The target is cofilin from Malacalcyonacea.

Target sequence: MASSGIEVDPNFKEAYNKMKTKKTHQLLVAALSDDKKNVILKEDLCKELCSPEELRISFKELPKECLYAVYDFKEKNKLILIKWAPDTAPASKKMIYASTFATMKTCCEGAKTIEATELDDLSVESLENAKS

Starting minibinder: MLKEKMTLEEFIEFIEEMLEDPRDDKDSKFYKYLEEQYDLAKEMLKEEDKFDDEEKELFGKIFKEMAEAMIDGYLEYKKEKQ

In silico complex, binder last:
Amino acid sequence: MASSGIEVDPNFKEAYNKMKTKKTHQLLVAALSDDKKNVILKEDLCKELCSPEELRISFKELPKECLYAVYDFKEKNKLILIKWAPDTAPASKKMIYASTFATMKTCCEGAKTIEATELDDLSVESLENAKS
Amino acid sequence: MLKEKMTLEEFIEFIEEMLEDPRDDKDSKFYKYLEEQYDLAKEMLKEEDKFDDEEKELFGKIFKEMAEAMIDGYLEYKKEKQ
């Protein structure tokens, strides 16, 4: 739990663990709930299969939103926790997602991280170079 | 500065003070991190009058948490310079 009181919903934690152990998804997406108290799984945005190009297309369509995602980059056998906070998103949301990212890192044990503000931050090169 | 909550204006002032020490090392990760947060806080200042009481409470806690992280980052930065 962040000092702000924002918590990660148990359904997201369960989905992450299943992704990690049973390969249920290549892409999980999470976002702040409307009441700003929880990071919740966005099931309709999760994907069982997701190429690096499809990953970038998913965020290309969301230029004014902040999101978290976990991507299974199978080519390098790594899970990558992504903070999507594009320059066109509201400053208040960018601040919430920036401050909550440490909590997300703790929740997504074993994942590498990328903080993305534009699609080039999700290039294959960036995915290959992602570190903790 | 290490209150339970910080106002947006206090947070901006805190970052300005933190930026003084590494000002000659603008390529460092620490300086770039501070500058990024500073720019974001300044953008939020333009929206401040639209926040309701619940949002102000949330942001106050966020600013305190981030300020604590910046202090930790500063200490790390100083160790690397020794």

Every structure and binding outcome here is computed, not measured.

Q: Round 1 gives the binder phenylalanine in place of Met44 and glutamine in place of Glu47. Met44 packs against the target's Ala91, Ser92 and Met95, while Glu47 grazes Pro90, Ala91 and Ser92. What happens?

A: Computed binding goes down sharply. Phe44 keeps the same partners, and Gln47 still brushes the target. A rigid ring may fit poorly against this target helix, though neither mutation is tested alone.

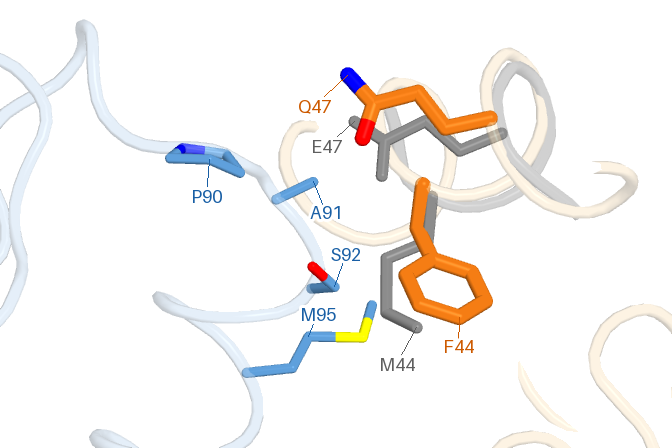
Phe44 and Gln47 by the target's Ala91, Ser92 and Met95, with old side chains gray, new ones orange and target residues blue. Dashes in these pictures mark polar contacts in a single prediction; the description keeps to bonds found in a majority of the models.

Q: Round 2 tries aspartate in place of Glu55, which forms a salt bridge with the target's Lys36, and methionine in place of Ile62, which contacts its Ile96 and Ser99. How does it fare?

A: Predicted affinity falls steeply. The bridge survives and Met62 additionally reaches the target's Ser4 and Met95, but binder residues Lys61 and Phe63 lose their contacts. The longer methionine may unsettle its neighbors.

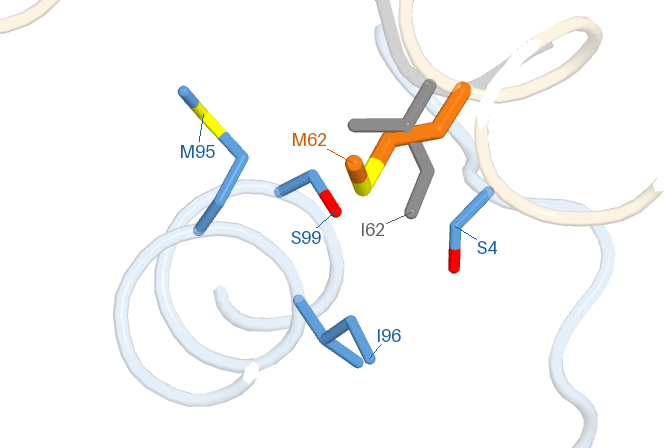
Methionine at 62 near the target's Ser4, Met95, Ile96 and Ser99.

Q: Round 3 pairs glutamine in place of the peripheral Glu47 with glycine in place of Phe51, a loop residue resting on the target's Ser92. What follows?

A: The variant is predicted to bind worse. Gly51 makes no steady contact and the bridge to the target's Lys36 disappears, although the binder's Phe59 gains target Met95. Removing the ring may loosen the loop.

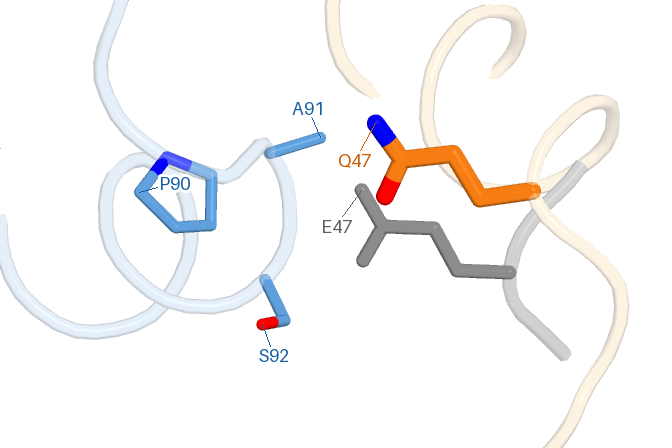
Glutamine at 47 beside the target's Pro90, Ala91 and Ser92.

Q: What about round 4, with valine in place of the barely engaged Glu47 and phenylalanine in place of Lys61, which lies against the target's Ser4?

A: It scores far below the working design. Val47 loses touch, Phe61 keeps Ser4, and the binder's Glu65 gains the target's Ala2. These small shifts do not explain the drop.

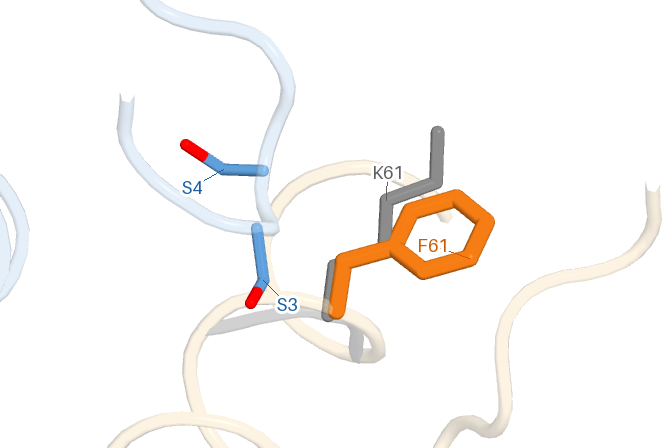
Phenylalanine at 61 near the target's Ser3 and Ser4.

Q: Round 5 puts tyrosine in place of Phe11, proline in place of Phe59, methionine in place of Phe63 and arginine in place of Glu65. On the target, Phe11 and Phe63 touch Met95, Phe59 touches Ser92 and Ile96, and Glu65 touches Ser3. What is the result?

A: Computed binding drops heavily, and no reliable complex emerges. Proline is a natural suspect, since it breaks the backbone hydrogen bonding that the binder's third helix needs.

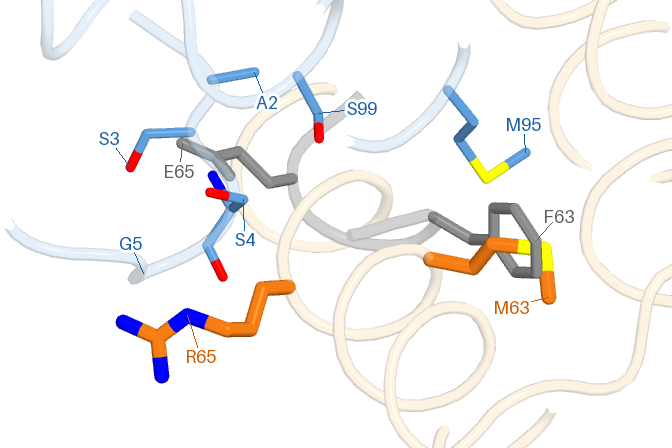
Arg65 and Met63 with the target's Ser3, Met95 and Ser99.

Q: Round 6 has leucine in place of Glu43, histidine in place of Met44, valine in place of Glu47 and tyrosine in place of Phe63. Glu43 bridges to the target's Lys94, and the others lie along its Pro90 to Met95 stretch. How does this compare?

A: It is predicted to bind far worse, with its placement uncertain. Leucine cannot form the salt bridge, and polar histidine may suit the target's greasy Met95 poorly.

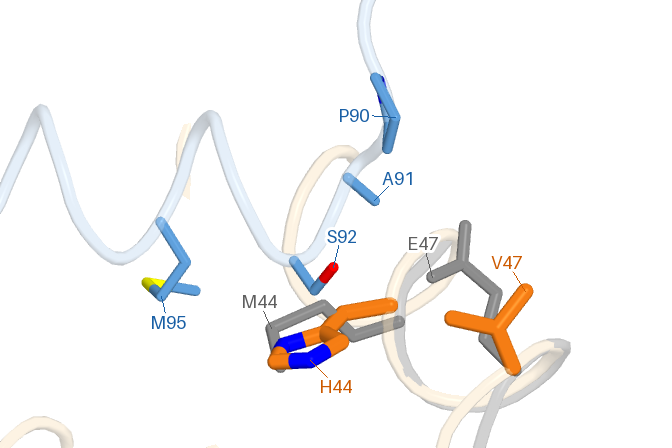
His44 and Val47, overlaid on the earlier pose, by the target's Ala91, Ser92 and Met95.

Q: Round 7 uses valine in place of Leu58, arginine in place of Lys61, leucine in place of Ile62 and leucine in place of Phe63. The originals touch, respectively, the target's Ile6 and Lys36, Ser4, Ile96 and Ser99, and Met95. Does it matter?

A: Predicted affinity falls a long way, leaving no trustworthy pose. Smaller side chains at 58 and 63 could leave gaps in the packing.

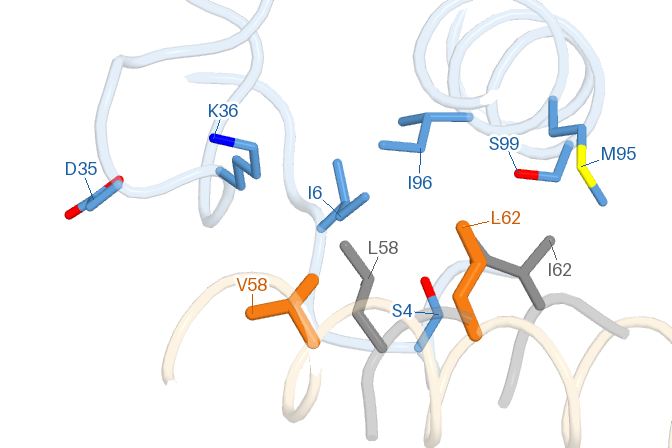
Leu62 and Val58 with the target's Ile6, Lys36 and Ile96.

Q: Round 8 brings histidine in place of Phe11, tryptophan in place of Glu43, and tyrosine in place of both Phe51 and Phe59. The phenylalanines cover the target's Ser92, Met95 and Ile96, and Glu43 pairs with its Lys94. What happens?

A: The set is predicted to diminish binding greatly, and the binder finds no convincing position. Losing a charge pair while adding polar groups to hydrophobic packing may be responsible.

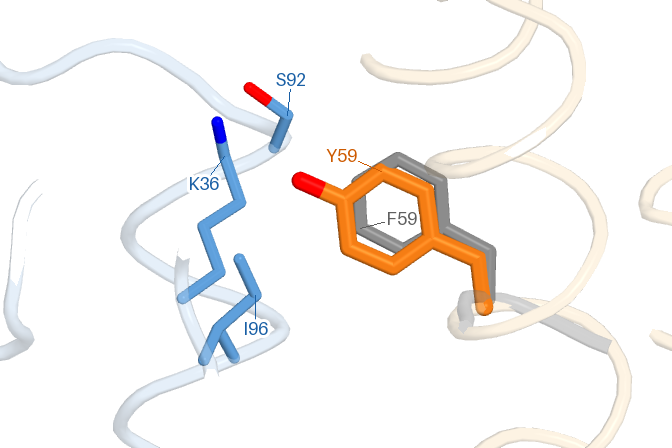
Tyr59, overlaid on the earlier pose, near the target's Lys36, Ser92 and Ile96.

Q: Round 9 tests arginine in place of Ala41, which skims the target's Met95, and isoleucine in place of Met66, which packs against Met95 and Ser99. How does it score?

A: Far below the working design, with no dependable pose. Arginine may crowd a tight space, or isoleucine may lack methionine's reach.

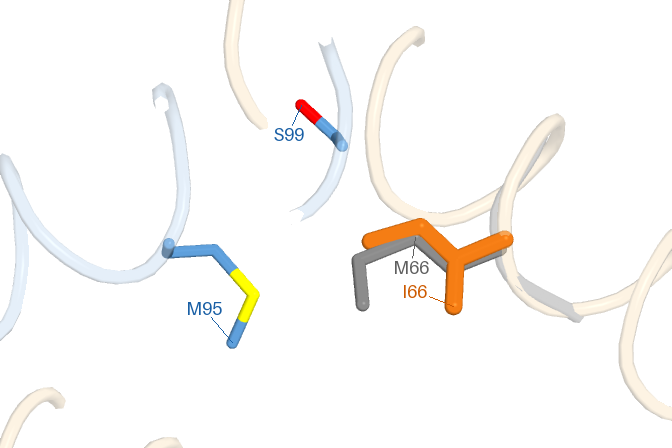
Ile66, overlaid on the earlier pose, by the target's Met95 and Ser99.

Q: Round 10 combines arginine in place of Glu47, at the interface edge, with leucine in place of Phe59, which sits on the target's Ser92 and Ile96. What follows?

A: Computed binding goes far down, and the docking is unresolved. The charge reversal could be costly, or leucine's branched shape could fit badly.

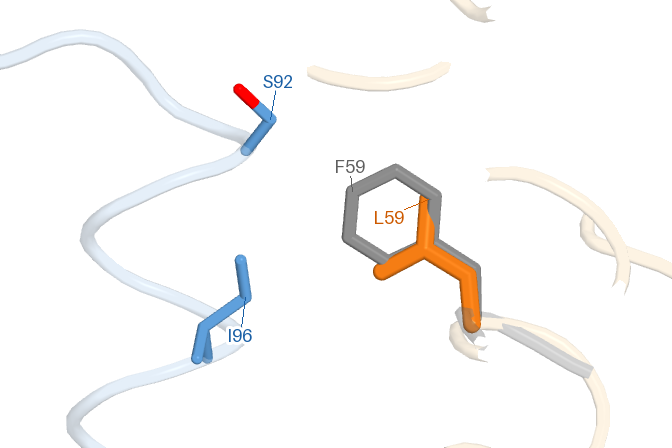
Leu59, overlaid on the earlier pose, by the target's Ser92 and Ile96.

Q: Round 11 places aspartate in place of Glu43, histidine in place of Glu47, isoleucine in place of Leu58 and threonine in place of Ile62. On the target, the glutamates meet Lys94 and graze Ser92, respectively, while the other two cover Ile6, Lys36, Ile96 and Ser99. What is the outcome?

A: Predicted affinity plunges, without a credible pose. Aspartate may fall short of Lys94, and threonine offers Ile96 less hydrophobic surface.

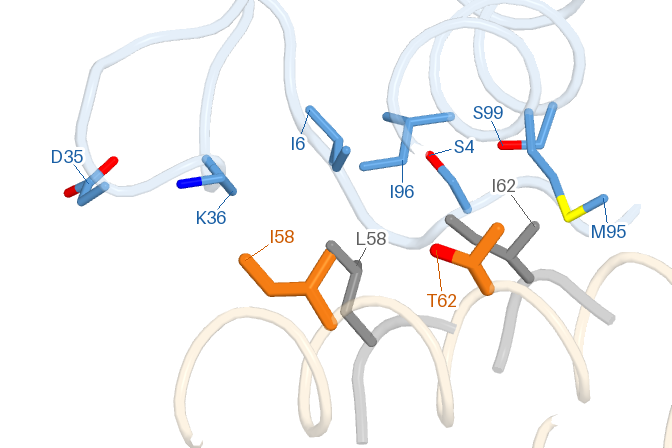
Ile58 and Thr62 with the target's Ile6, Lys36, Ile96 and Ser99.

Q: Round 12 tries tyrosine in place of Phe63, which touches the target's Met95, and valine in place of Glu65, which touches its Ser3. How does it fare?

A: The pair is predicted to boost binding, and both mutations enter the working design. Tyr63 keeps Met95, and Val65 adds the target's Ala2. The binder's Glu47 now hydrogen-bonds to the backbone of target Ser92, and Phe59 gains Met95, though Ile62 loses Ser99. Valine may suit the small, uncharged residues of the target's N-terminus. Round 6 also carried Tyr63, so its loss probably arose from its other mutations.

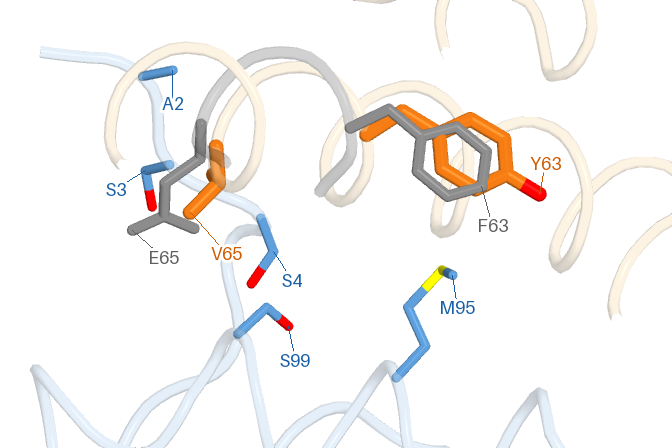
Val65 and Tyr63 with the target's Ala2, Ser3 and Met95.

Q: Round 13 has histidine in place of Gln37, isoleucine in place of Leu40, leucine in place of Met44 and methionine in place of Phe59. Gln37 makes no steady contact, while the others surround the target's Met95, also touching Ala91, Ser92, Lys94 or Ile96. What happens?

A: Predicted affinity rises, and all four are carried forward. His37 brushes the target's Met95 and Ala98, and the other three keep their partners. The binder's Phe11 gains Met95 and Ile62 gains Ser4 and Ser99, while Glu47 stops packing on Ser92. The hydrophobic cluster may fit more snugly, but no single mutation can be credited.

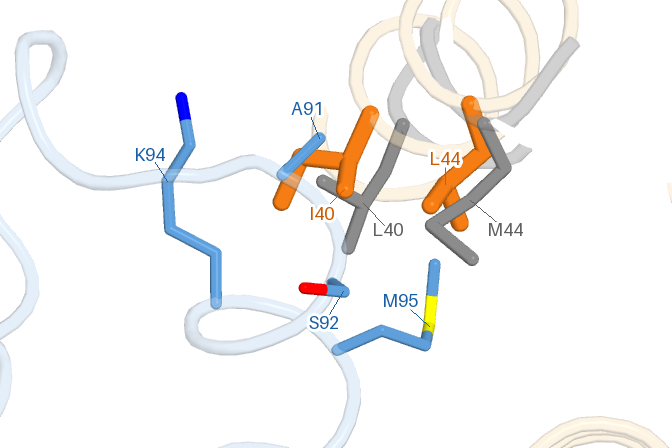
Ile40 and Leu44 against the target's Ala91, Ser92, Lys94 and Met95.

Q: Round 14 puts serine in place of Phe51, Lys61 and Val65, and leucine in place of Ile62. Between them, the originals cover the target's Ala2 to Ser4, Ser92, Met95, Ile96 and Ser99. How does it compare?

A: It is predicted to bind much worse. Ser51 and Ser61 disengage, and Leu62 keeps only the target's Ser4 and Ile96. Ser65 hydrogen-bonds to the backbone of target Ser3, which apparently cannot make up for so much lost packing.

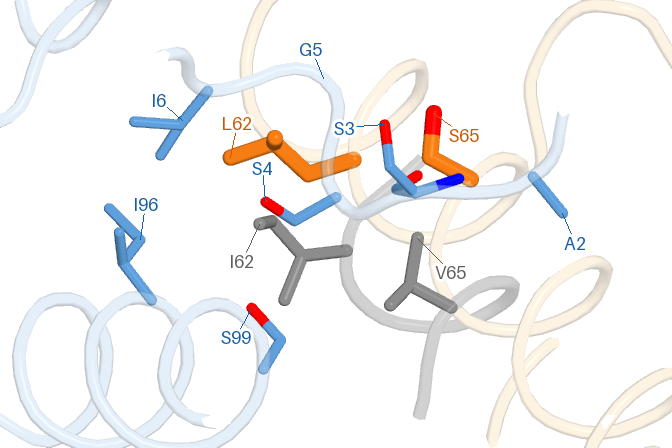
Leu62 and Ser65 near the target's Ser3, Ser4 and Ile96.

Q: Round 15 uses aspartate in place of Glu43, methionine in place of Leu44, glutamine in place of Glu55 and histidine in place of Glu68. On the target, Glu43 and Glu55 bridge to Lys94 and Lys36, Leu44 covers Ala91, Ser92 and Met95, and Glu68 holds Met1 and the Ala2 backbone. What follows?

A: Computed binding goes down. Both bridges vanish, probably because aspartate is too short and glutamine is uncharged. Met44 misses Met95, and His68 only packs against Ala2.

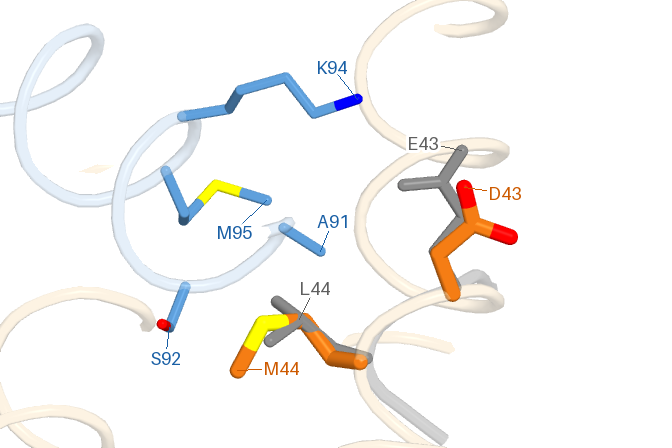
Met44 and Asp43 by the target's Ala91, Lys94 and Met95.

Q: Round 16 tests phenylalanine in place of Leu58, which touches the target's Ile6 and Lys36, and arginine in place of Lys61, which touches its Ser4. What is the result?

A: Predicted affinity holds about level, and the working design stays. Phe58 adds the target's Ile96 and Arg61 hydrogen-bonds to the Ser4 backbone, but binder residues 51, 59 and 62 shed contacts. Gains and losses may cancel.

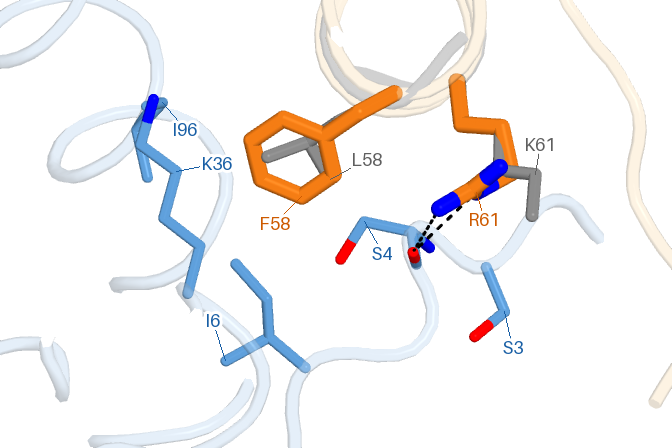
Phe58 and Arg61 with the target's Ser4, Ile6, Lys36 and Ile96.

Q: Round 17 brings methionine in place of Phe11, phenylalanine in place of Ala41, asparagine in place of Ile62 and arginine in place of Lys64. The first three lie by the target's Met95, with Ile62 also touching Ser4, Ile96 and Ser99, and Lys64 rests on Ala2. How does it score?

A: Far below the working design. Phe41 packs against Met95, but Met11 disengages and Arg64 only skims Ala2. Asn62 trades Ser4 and Ile96 for a hydrogen bond to Ser99, probably a poor exchange at a hydrophobic site.

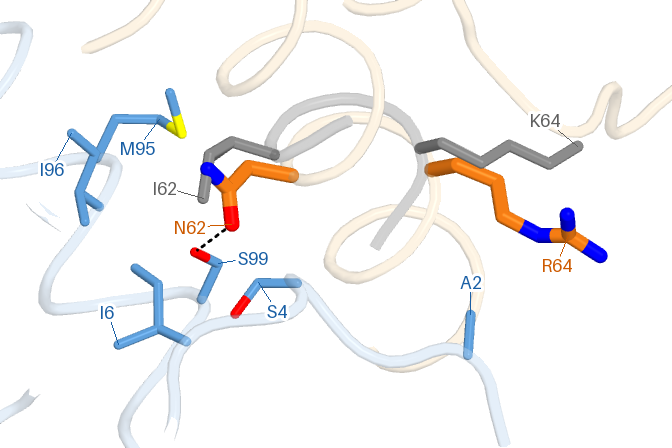
Asn62 and Arg64 near the target's Ala2, Ile96 and Ser99.

Q: Round 18 has methionine in place of Ile40, phenylalanine in place of Leu58, asparagine in place of Tyr63 and glutamine in place of Met66. Leu58 touches the target's Ile6 and Lys36, and the rest all contact its Met95. What happens?

A: Computed binding drops sharply. Asn63 scarcely reaches Met95, Gln66 leaves it and hydrogen-bonds to the target's Ser99 backbone, Met40 loses Ala91, and the Lys36 bridge breaks. Phe58 again adds Ile96 and was tolerated in round 16, so the polar replacements around Met95 are likelier causes.

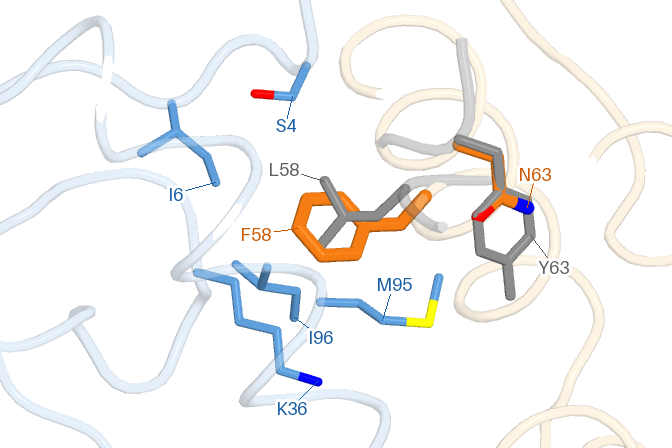
Phe58 and Asn63 with the target's Ile6, Met95 and Ile96.

The best design overall comes from round 13, includes the round 12 mutations and has a confidently predicted interface.

Final sequence: MLKEKMTLEEFIEFIEEMLEDPRDDKDSKFYKYLEEHYDIAKELLKEEDKFDDEEKELMGKIYKVMAEAMIDGYLEYKKEKQ

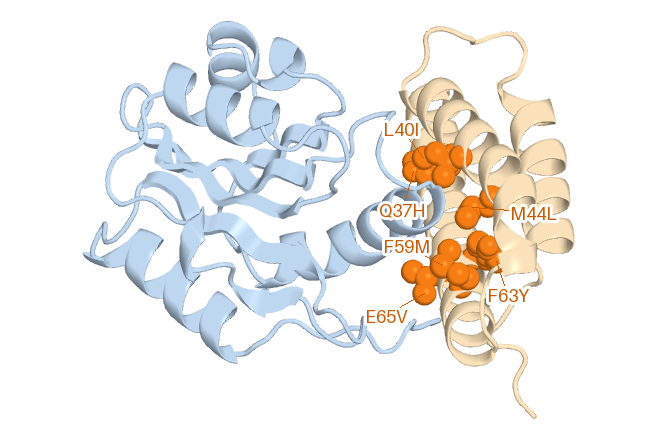
The final complex, with the target pale blue, the binder pale orange and side chains changed from the start as orange spheres.

The predictions favor a hydrophobic collar around the target's Met95 and Ile96, supplied by the binder's Phe11, Ile40, Leu44, Met59, Ile62, Tyr63 and Met66. Shape seems to matter, since every variant replacing Ile62 scores far lower, though always with other mutations present. Glutamates at binder positions 43 and 55 pair with the target's Lys94 and Lys36, Phe51 covers Ser92, and leucine or phenylalanine at 58 covers Ile6. Along the target's N-terminus, the favored arrangement has lysine or arginine at 61, Lys64, a small hydrophobic valine at 65 and a hydrogen-bonding Glu68.

The predictions disfavor small polar or charged residues in the collar, proline in the third helix, stripping the ring from 51, and shortening or neutralizing the bridging glutamates. Variants replacing Glu47 also all score lower. A new hydrogen bond bought with lost hydrophobic packing is not expected to improve binding.